Design review of a minibinder against a bacterial sliding clamp

The starting design is a 65-residue minibinder that lays two helices against its target and extends a long C-terminal loop across the neighbouring surface. The target is a bacterial protein containing the central domain of the DNA polymerase III beta sliding clamp. All structures and binding outcomes here are computer predictions, and none has been measured.

Target sequence: MYEIKKAESGEKDFGKALFVCKAILADSIRPFTRVVHVEHIKSGSRLVCTDGHRLHVAEIALKIESGDYEPVVTKGSIILRGPVDGAAFPNWKRIVPQTATEKGIVSLGGSDLGKNEHTCEKMSLAFFSIMGKTGEPVNLRFLDDLPKQDLKVFVQEKRHRALLFRPAGEDEGIYAVIMPIAA

Starting binder: MRERRELFEEMRRLAIEFDKLKEEFKKTGSEEIKIILRELIRRLFRLYMKVSGRFKSSPLDFDID

This is the structural model for those sequences.
């Protein structure tokens, strides 16, 4: 069992882990959508969650033994219970685009048209900006689960049309891969 | 009987125009452009509401080579 505390002065691990946990599908019958997949890395740990339609990845400083964990998210911490067997976490690295075309920057935390925009309007603006930049519609719930900051958006051309989102500023070892709406 | 597809394509076309004008607004701060953007947003949102009940995200393909 591991605990990632909102804590004290080390909020980066908690915020990153929370971002990853937003990709969990809590009422799914598929076990891999209910776990946090952890890989030990030199700098700490890599956390991965997917619901089968989007994938959230983050690198955190806390060292956690590699495995699949059942998360409990509270106001002040994320508890990782396990590791557990039988999750059958997919080979997620294969879906992360190695070659993708950058299409621009989308603001999820700022105001595009002025200050004090309504939250609903902000997500609609992001949806339409992404559609304008990439041609692809993205589920608003998936956008709402992204970090509230400026993100670079990339498109993997001609194969799967997956969208890759990375921070526009400092690379903090976080990103998301999101499949567009089929239309 | 293609109304949903036509609404989606109209939404896509308007989203391209919205993104272009939004970038111009960022450069200029033009209040005239801002007024146009707000009307585009209203029209885009109405189109979205007409089609959004049938949205399904495509699955990730973990078996790709």
């Amino acid at each position: 069992m591991y605990e990632i505390k909102k804590a004290e002065s080390g909020e980066k691990d908690f915020g990153k882990a929370l971002f990853v946990c937003k990709a969990i599908l809590a009422d799914s019958i598929r076990p891999f959508t209910r776990v946090v997949h952890v890989e030990h890395i030199k700098s700490g740990s890599r956390l991965v969650c997917t619901d089968g339609h989007r994938l959230h990845v983050a690198e955190i400083a806390l060292k956690i033994e590699s495995g699949d964990y059942e998360p409990v998210v509270t106001k002040g911490s994320i508890i990782l219970r396990g590791p557990v067997d039988g999750a059958a976490f997919p080979n997620w690295k294969r879906i992360v685009p190695q070659t993708a075309t950058e299409k621009g920057i989308v603001s999820l935390g700022g105001s595009d048209l002025g200050k004090n925009e309504h939250t609903c309007e902000k997500m609609s603006l992001a949806f339409f900006s992404i559609m304008g930049k990439t041609g692809e519609p993205v589920n608003l719930r998936f956008l709402d689960d992204l970090p509230k900051q400026d993100l670079k958006v990339f498109v993997q051309e001609k194969r799967h049309r997956a969208l890759l989102f990375r921070p526009a500023g400092e690379d903090e070892g976080i990103y998301a891969v999101i499949m567009p709406i089929a239309a | 009987m293609r109304e949903r597809r036509e609404l989606f394509e109209e939404m896509r076309r308007l989203a391209i125009e919205f993104d272009k004008l939004k970038e111009e607004f960022k450069k200029t701060g033009s209040e005239e452009i801002k007024i146009i953007l707000r009307e585009l947003i209203r029209r885009l949102f109405r189109l979205y509401m007409k089609v959004s009940g049938r949205f399904k995200s495509s699955p990730l393909d973990f078996d790709i080579d």

The binder's helices cover a hydrophobic patch around target L125, F127, F128 and M131, with salt bridges to target D112, E121 and K133 at its rim. The loop follows target M179 to A183, then reaches H53, W92 and I95. Each round makes one edit to the current lead, initially the starting design.

Round 1 changes A to M at position 15, in the first helix, where alanine rests against target M131. Predicted affinity falls sharply, and the edit is dropped. The methionine meets target F128 instead, while binder F18 loses that contact and binder D19 loses its salt bridge to target K133. The longer side chain probably crowds a closely fitted surface.

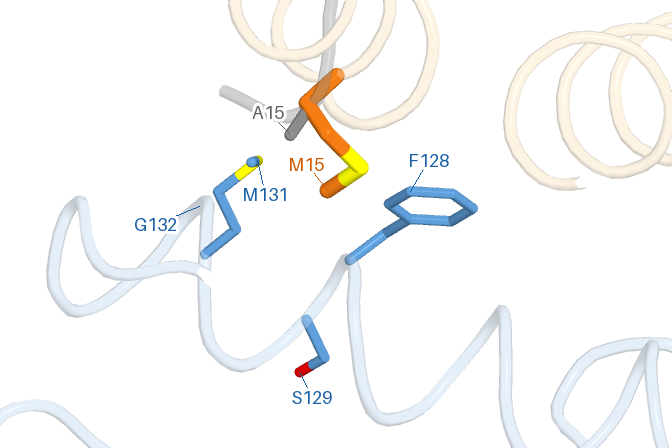
A to M at position 15, with the old side chain in gray, the new one in orange and target F128, S129, M131 and G132 in blue. In every panel, a dashed line is a polar contact in that particular model; the text counts only contacts that most of the models share.

Round 2 changes K to R at position 56, a loop residue whose backbone hydrogen-bonds to that of target A182. The edit appears to have little effect on predicted binding and is not kept. Arginine makes the same bond, which suggests that the main chain does the work here.

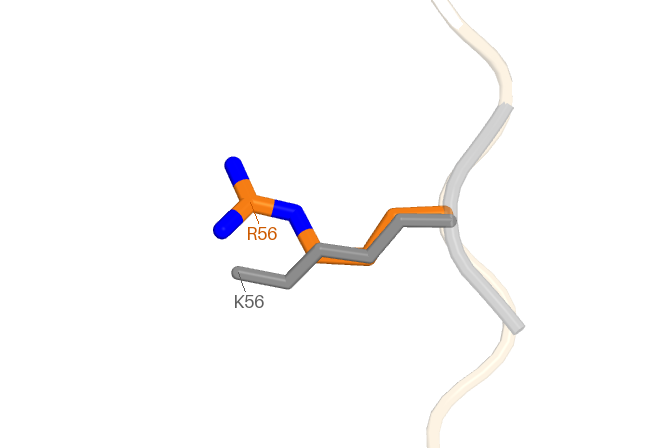
K to R at position 56, with no target residue close enough to draw.

Round 3 changes L to Y at position 44, in the second helix, where leucine touches target F128. The binder is predicted to hold the target far less firmly, so leucine stays. Tyrosine reaches target F127 and M131 as well, but binder M11 loses target M131 and binder D19 loses target K133. The bulky ring seems to gain its contacts at its neighbours' expense.

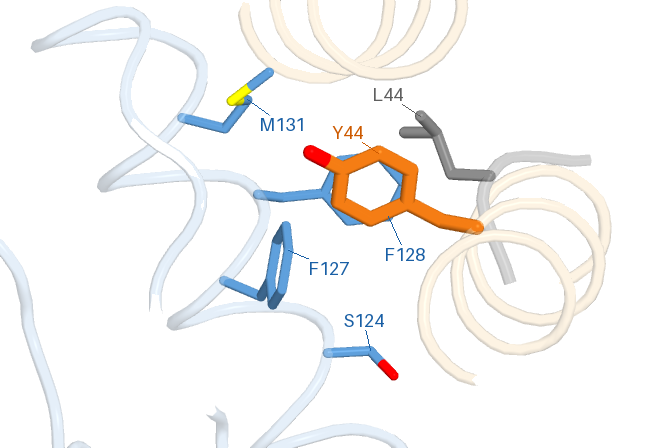
L to Y at position 44, beside target S124, F127, F128 and M131.

Round 4 changes S to V at position 58. This loop serine lies against target M179 and hydrogen-bonds through its backbone to target H53 and P180. Computed affinity is similar to that of the current lead, which stands. Valine keeps the links to target M179 and P180 and adds A182, but loses the bond to H53, perhaps an even trade.

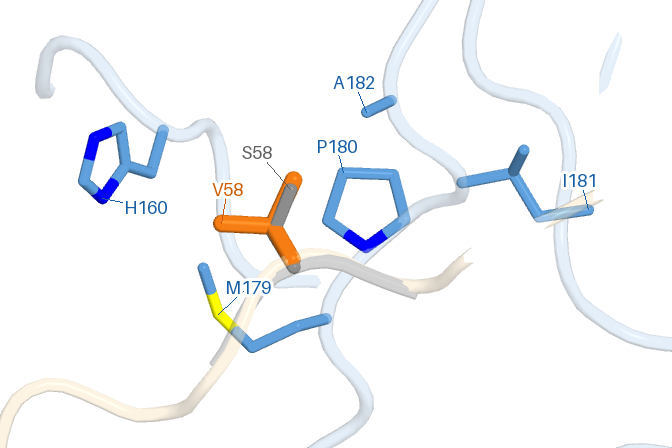
S to V at position 58, near target H160 and M179 to A182.

Round 5 changes F to L at position 62, where the ring sits among target T50, P90, W92 and I95. The edit appears inconsequential for modelled binding and is set aside. Leucine retains target P90 and I95 and picks up F32 while giving up T50 and W92, so a smaller hydrophobic group can apparently serve here.

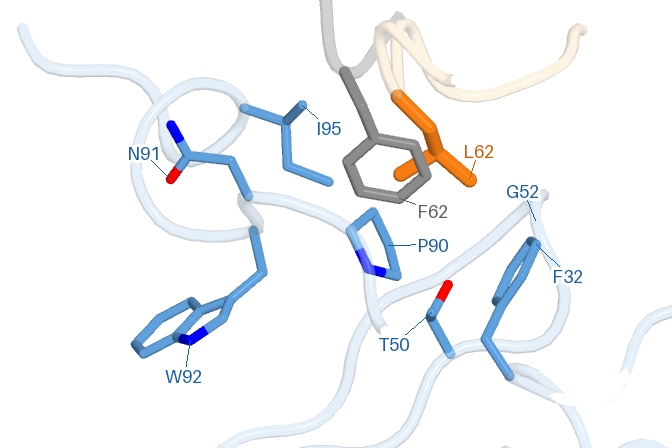
F to L at position 62, among target F32, T50, P90, W92 and I95.

Round 6 changes L to S at position 7, a first-helix site with no lasting target contact. Predicted binding improves, and this variant becomes the current lead. Serine has no lasting contact either, so the contacts do not explain the gain.

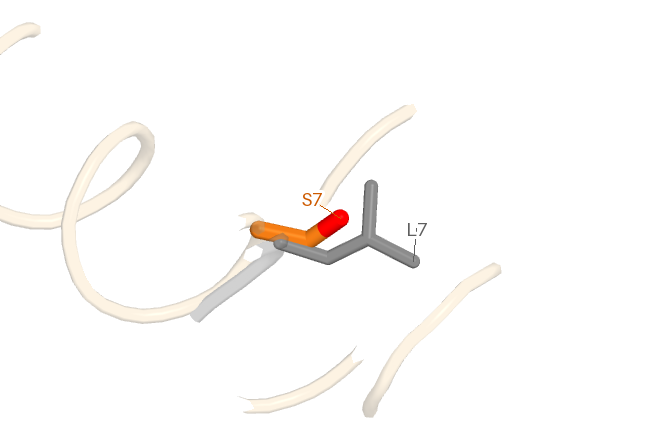
L to S at position 7, with no target residue near enough to show.

Round 7 changes F to L at position 55, early in the loop, where phenylalanine spans target F127 and I181. Predicted affinity decreases relative to the current lead, and the edit is discarded. Leucine reaches only target I181, and binder S58 loses a hydrogen bond to the backbone of target P180. The ring probably helps by bridging the patch under the helices and the stretch that the loop follows.

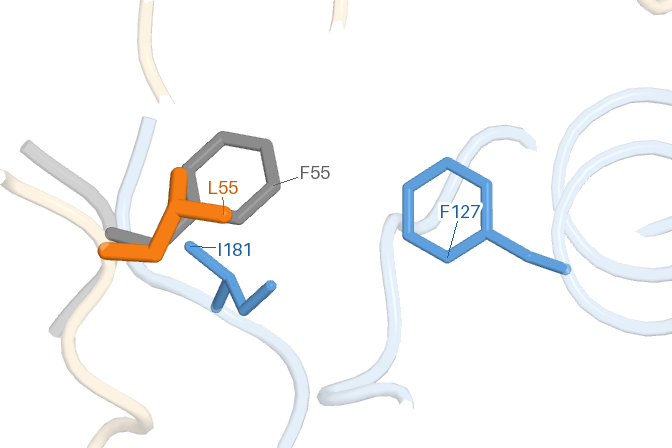
F to L at position 55, beside target F127 and I181.

Round 8 changes F to N at position 62, whose ring touches target P90, W92 and I95 in the current lead. The edit is predicted to impair binding and is not carried forward. Asparagine finds no stable contact. Together with the leucine result, this suggests that hydrophobic character matters more here than aromaticity, since a small polar amide offers little to these nonpolar side chains.

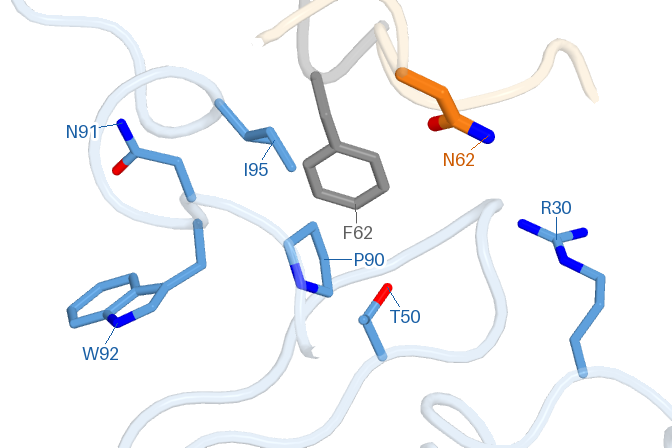
F to N at position 62, with target R30, T50, P90, W92 and I95.

Round 9 changes F to L at position 18, where the first helix meets target L125, F128 and S129. With leucine, the modelled binder holds the target less firmly, so phenylalanine remains. Contacts with target L125 and F128 survive, but S129 is lost, and binder M11 and F55 lose target F128 and F127 respectively. The larger ring may help seat the surrounding hydrophobic cluster.

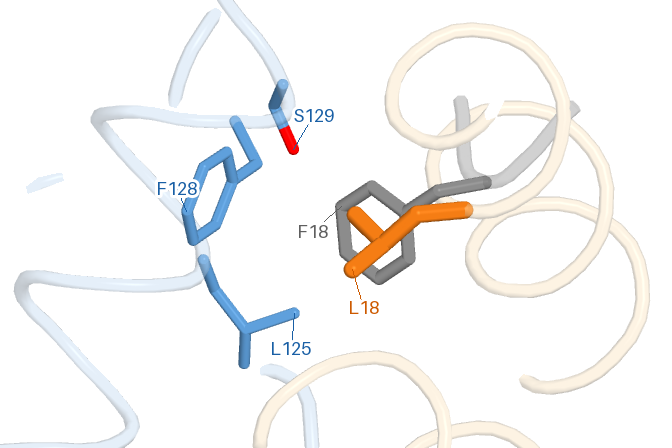
F to L at position 18, facing target L125, F128 and S129.

Round 10 changes L to K at position 60. The leucine nestles among target G52, H53, R54, I95 and M179 and shares a backbone hydrogen bond with G52. Computed affinity is lower, and the current lead stands. The loop shifts, placing lysine along target M179, P180 and A182, while binder P59 moves against target H53 and binder K56 loses its bond to target A182. The likely cause is the cost of burying a charge in the pocket that leucine fills.

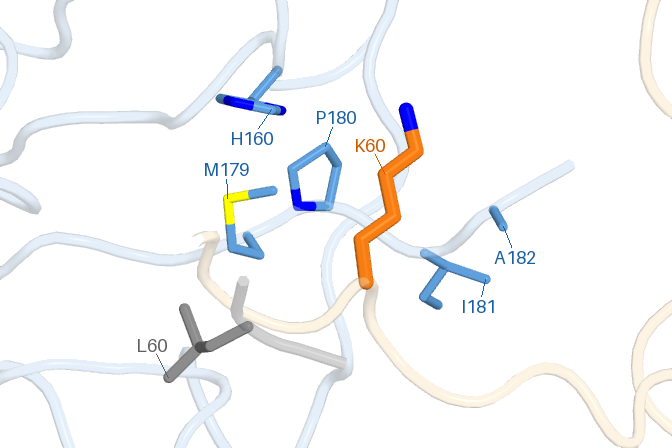
L to K at position 60, with the old binder laid onto the new pose near target H160 and M179 to A182.

Round 11 changes K to Q at position 22, where lysine forms a salt bridge with target D112 and a hydrogen bond with target S129. The edit appears beneficial to predicted binding and joins S7 in the current lead. Glutamine only grazes target L113 and S129, so the contacts offer no clear reason. Exposed salt bridges often contribute little because water competes for both partners, which may be why this one can be spared.

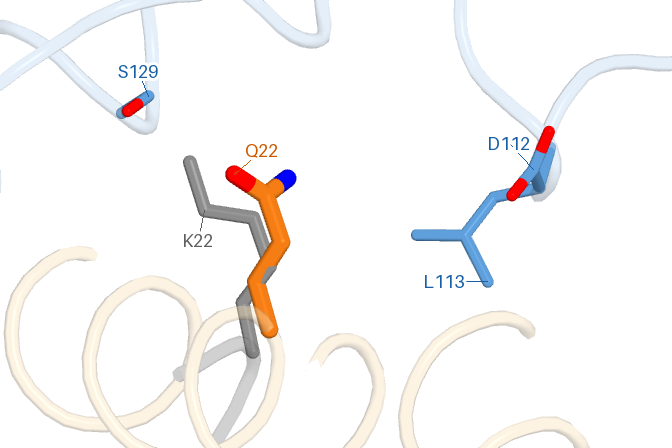
K to Q at position 22, near target D112, L113 and S129.

Round 12 changes L to A at position 44, shortening the side chain that meets target F128. Binding is predicted to weaken greatly, and the edit is dropped. Alanine still touches target F128, but binder Y48 no longer does, and binder D19 loses its hydrogen bond to target S129. Too little bulk may let the helices settle differently, much as too much seems to with tyrosine.

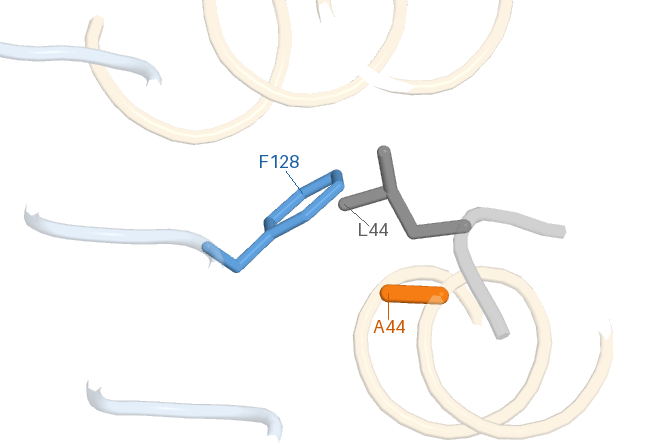
L to A at position 44, opposite target F128.

Round 13 changes S to G at position 58, where serine touches target M179 and hydrogen-bonds to target H53 and P180. Predicted affinity roughly matches the current lead, so serine stays. Glycine gives up target M179 but bonds to both H53 and P180 through its backbone. As with valine, the side chain seems to matter little while the main chain stays paired with the target.

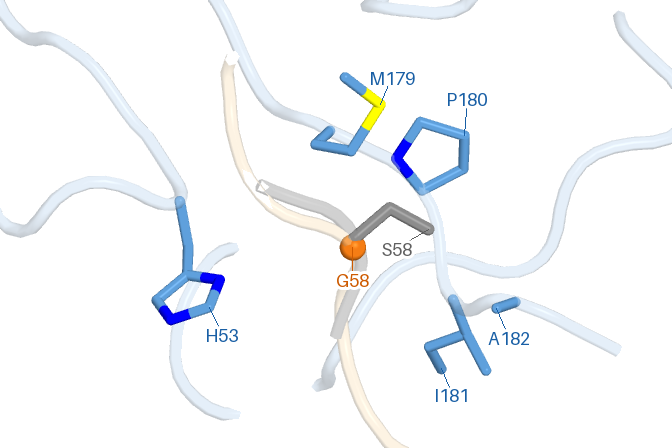
S to G at position 58, alongside target H53 and M179 to A182.

Round 14 changes F to L at position 55 again, now in the lead carrying Q22, where the ring touches target F127, I181 and A183. The edit appears to impair modelled binding and is discarded. Leucine once more keeps only target I181, supporting the inference that this site needs the ring's reach.

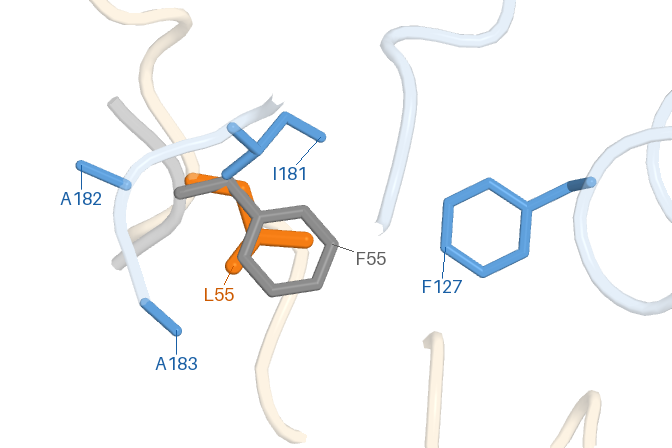
F to L at position 55, with target F127, I181, A182 and A183.

Round 15 changes L to R at position 44, replacing the leucine that lies against target F128. The binder is expected to hold the target far less firmly, and leucine is retained. Arginine still meets target F128, but binder F8, F18 and F55 lose target M131, S129 and F127 respectively. A long, charged side chain probably disrupts this nonpolar cluster, and new contacts from binder R4 to target A182 and A183 do not make up for it.

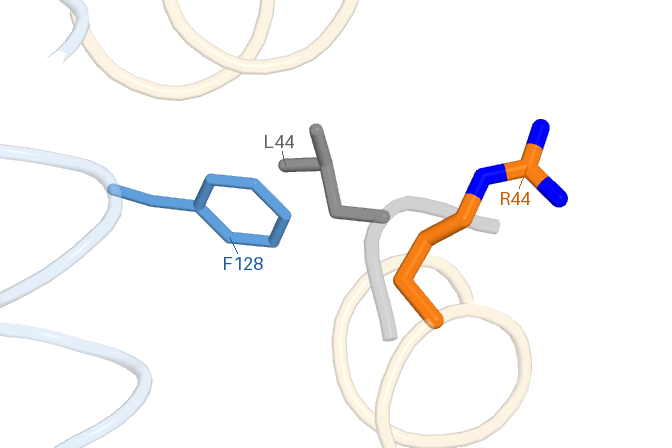
L to R at position 44, next to target F128.

Round 16 changes F to L at position 45, a second-helix residue that only brushes target S124 and F128. Predicted binding is essentially unchanged, and the current lead stands. Leucine rests against target F128, which suggests that either hydrophobic side chain is adequate at this edge of the interface.

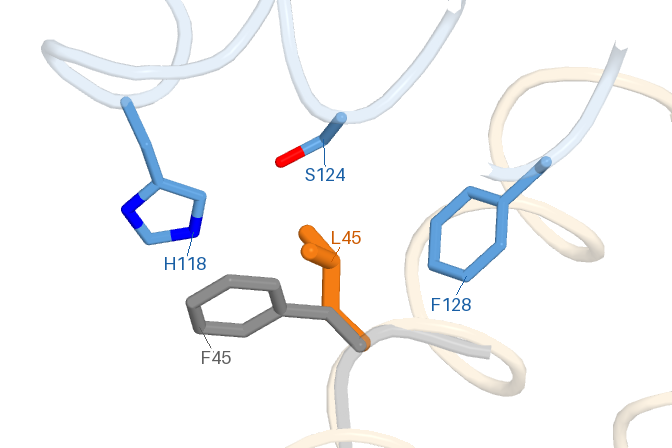
F to L at position 45, near target H118, S124 and F128.

The best design overall carries L to S at position 7 and K to Q at position 22. It is predicted to bind far better than the starting design, and its interface is modelled with confidence.

Final binder: MRERRESFEEMRRLAIEFDKLQEEFKKTGSEEIKIILRELIRRLFRLYMKVSGRFKSSPLDFDID

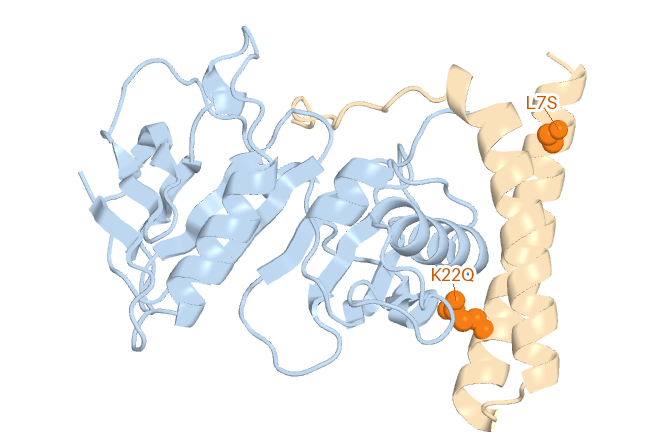
The whole final complex, with the target in pale blue, the binder in pale orange and the changed side chains, S7 and Q22, as orange spheres.

The predictions favor a binder that fits closely over the hydrophobic patch around target F128 and M131. On the helices, that means a small residue at position 15, phenylalanine at 18 and leucine at 44, where larger, smaller and charged replacements all fare much worse. Binder F8, M11 and Y48 complete this surface, and binder D19 pairs with target K133, though none of these is tested directly. In the loop, the predictions favor phenylalanine at 55, leucine at 60 and a hydrophobic residue at 62, with the backbone paired to target G52, P180 and A182.

Binder positions 45, 56 and 58 tolerate the substitutions tried, and the predicted gains come from neutral polar residues at 7 and 22, outside the hydrophobic centre of the interface. The changes to avoid are added bulk at 15 or 44, lost bulk at 18, 44 or 55, positive charge at 44 or 60, and a small polar side chain at 62.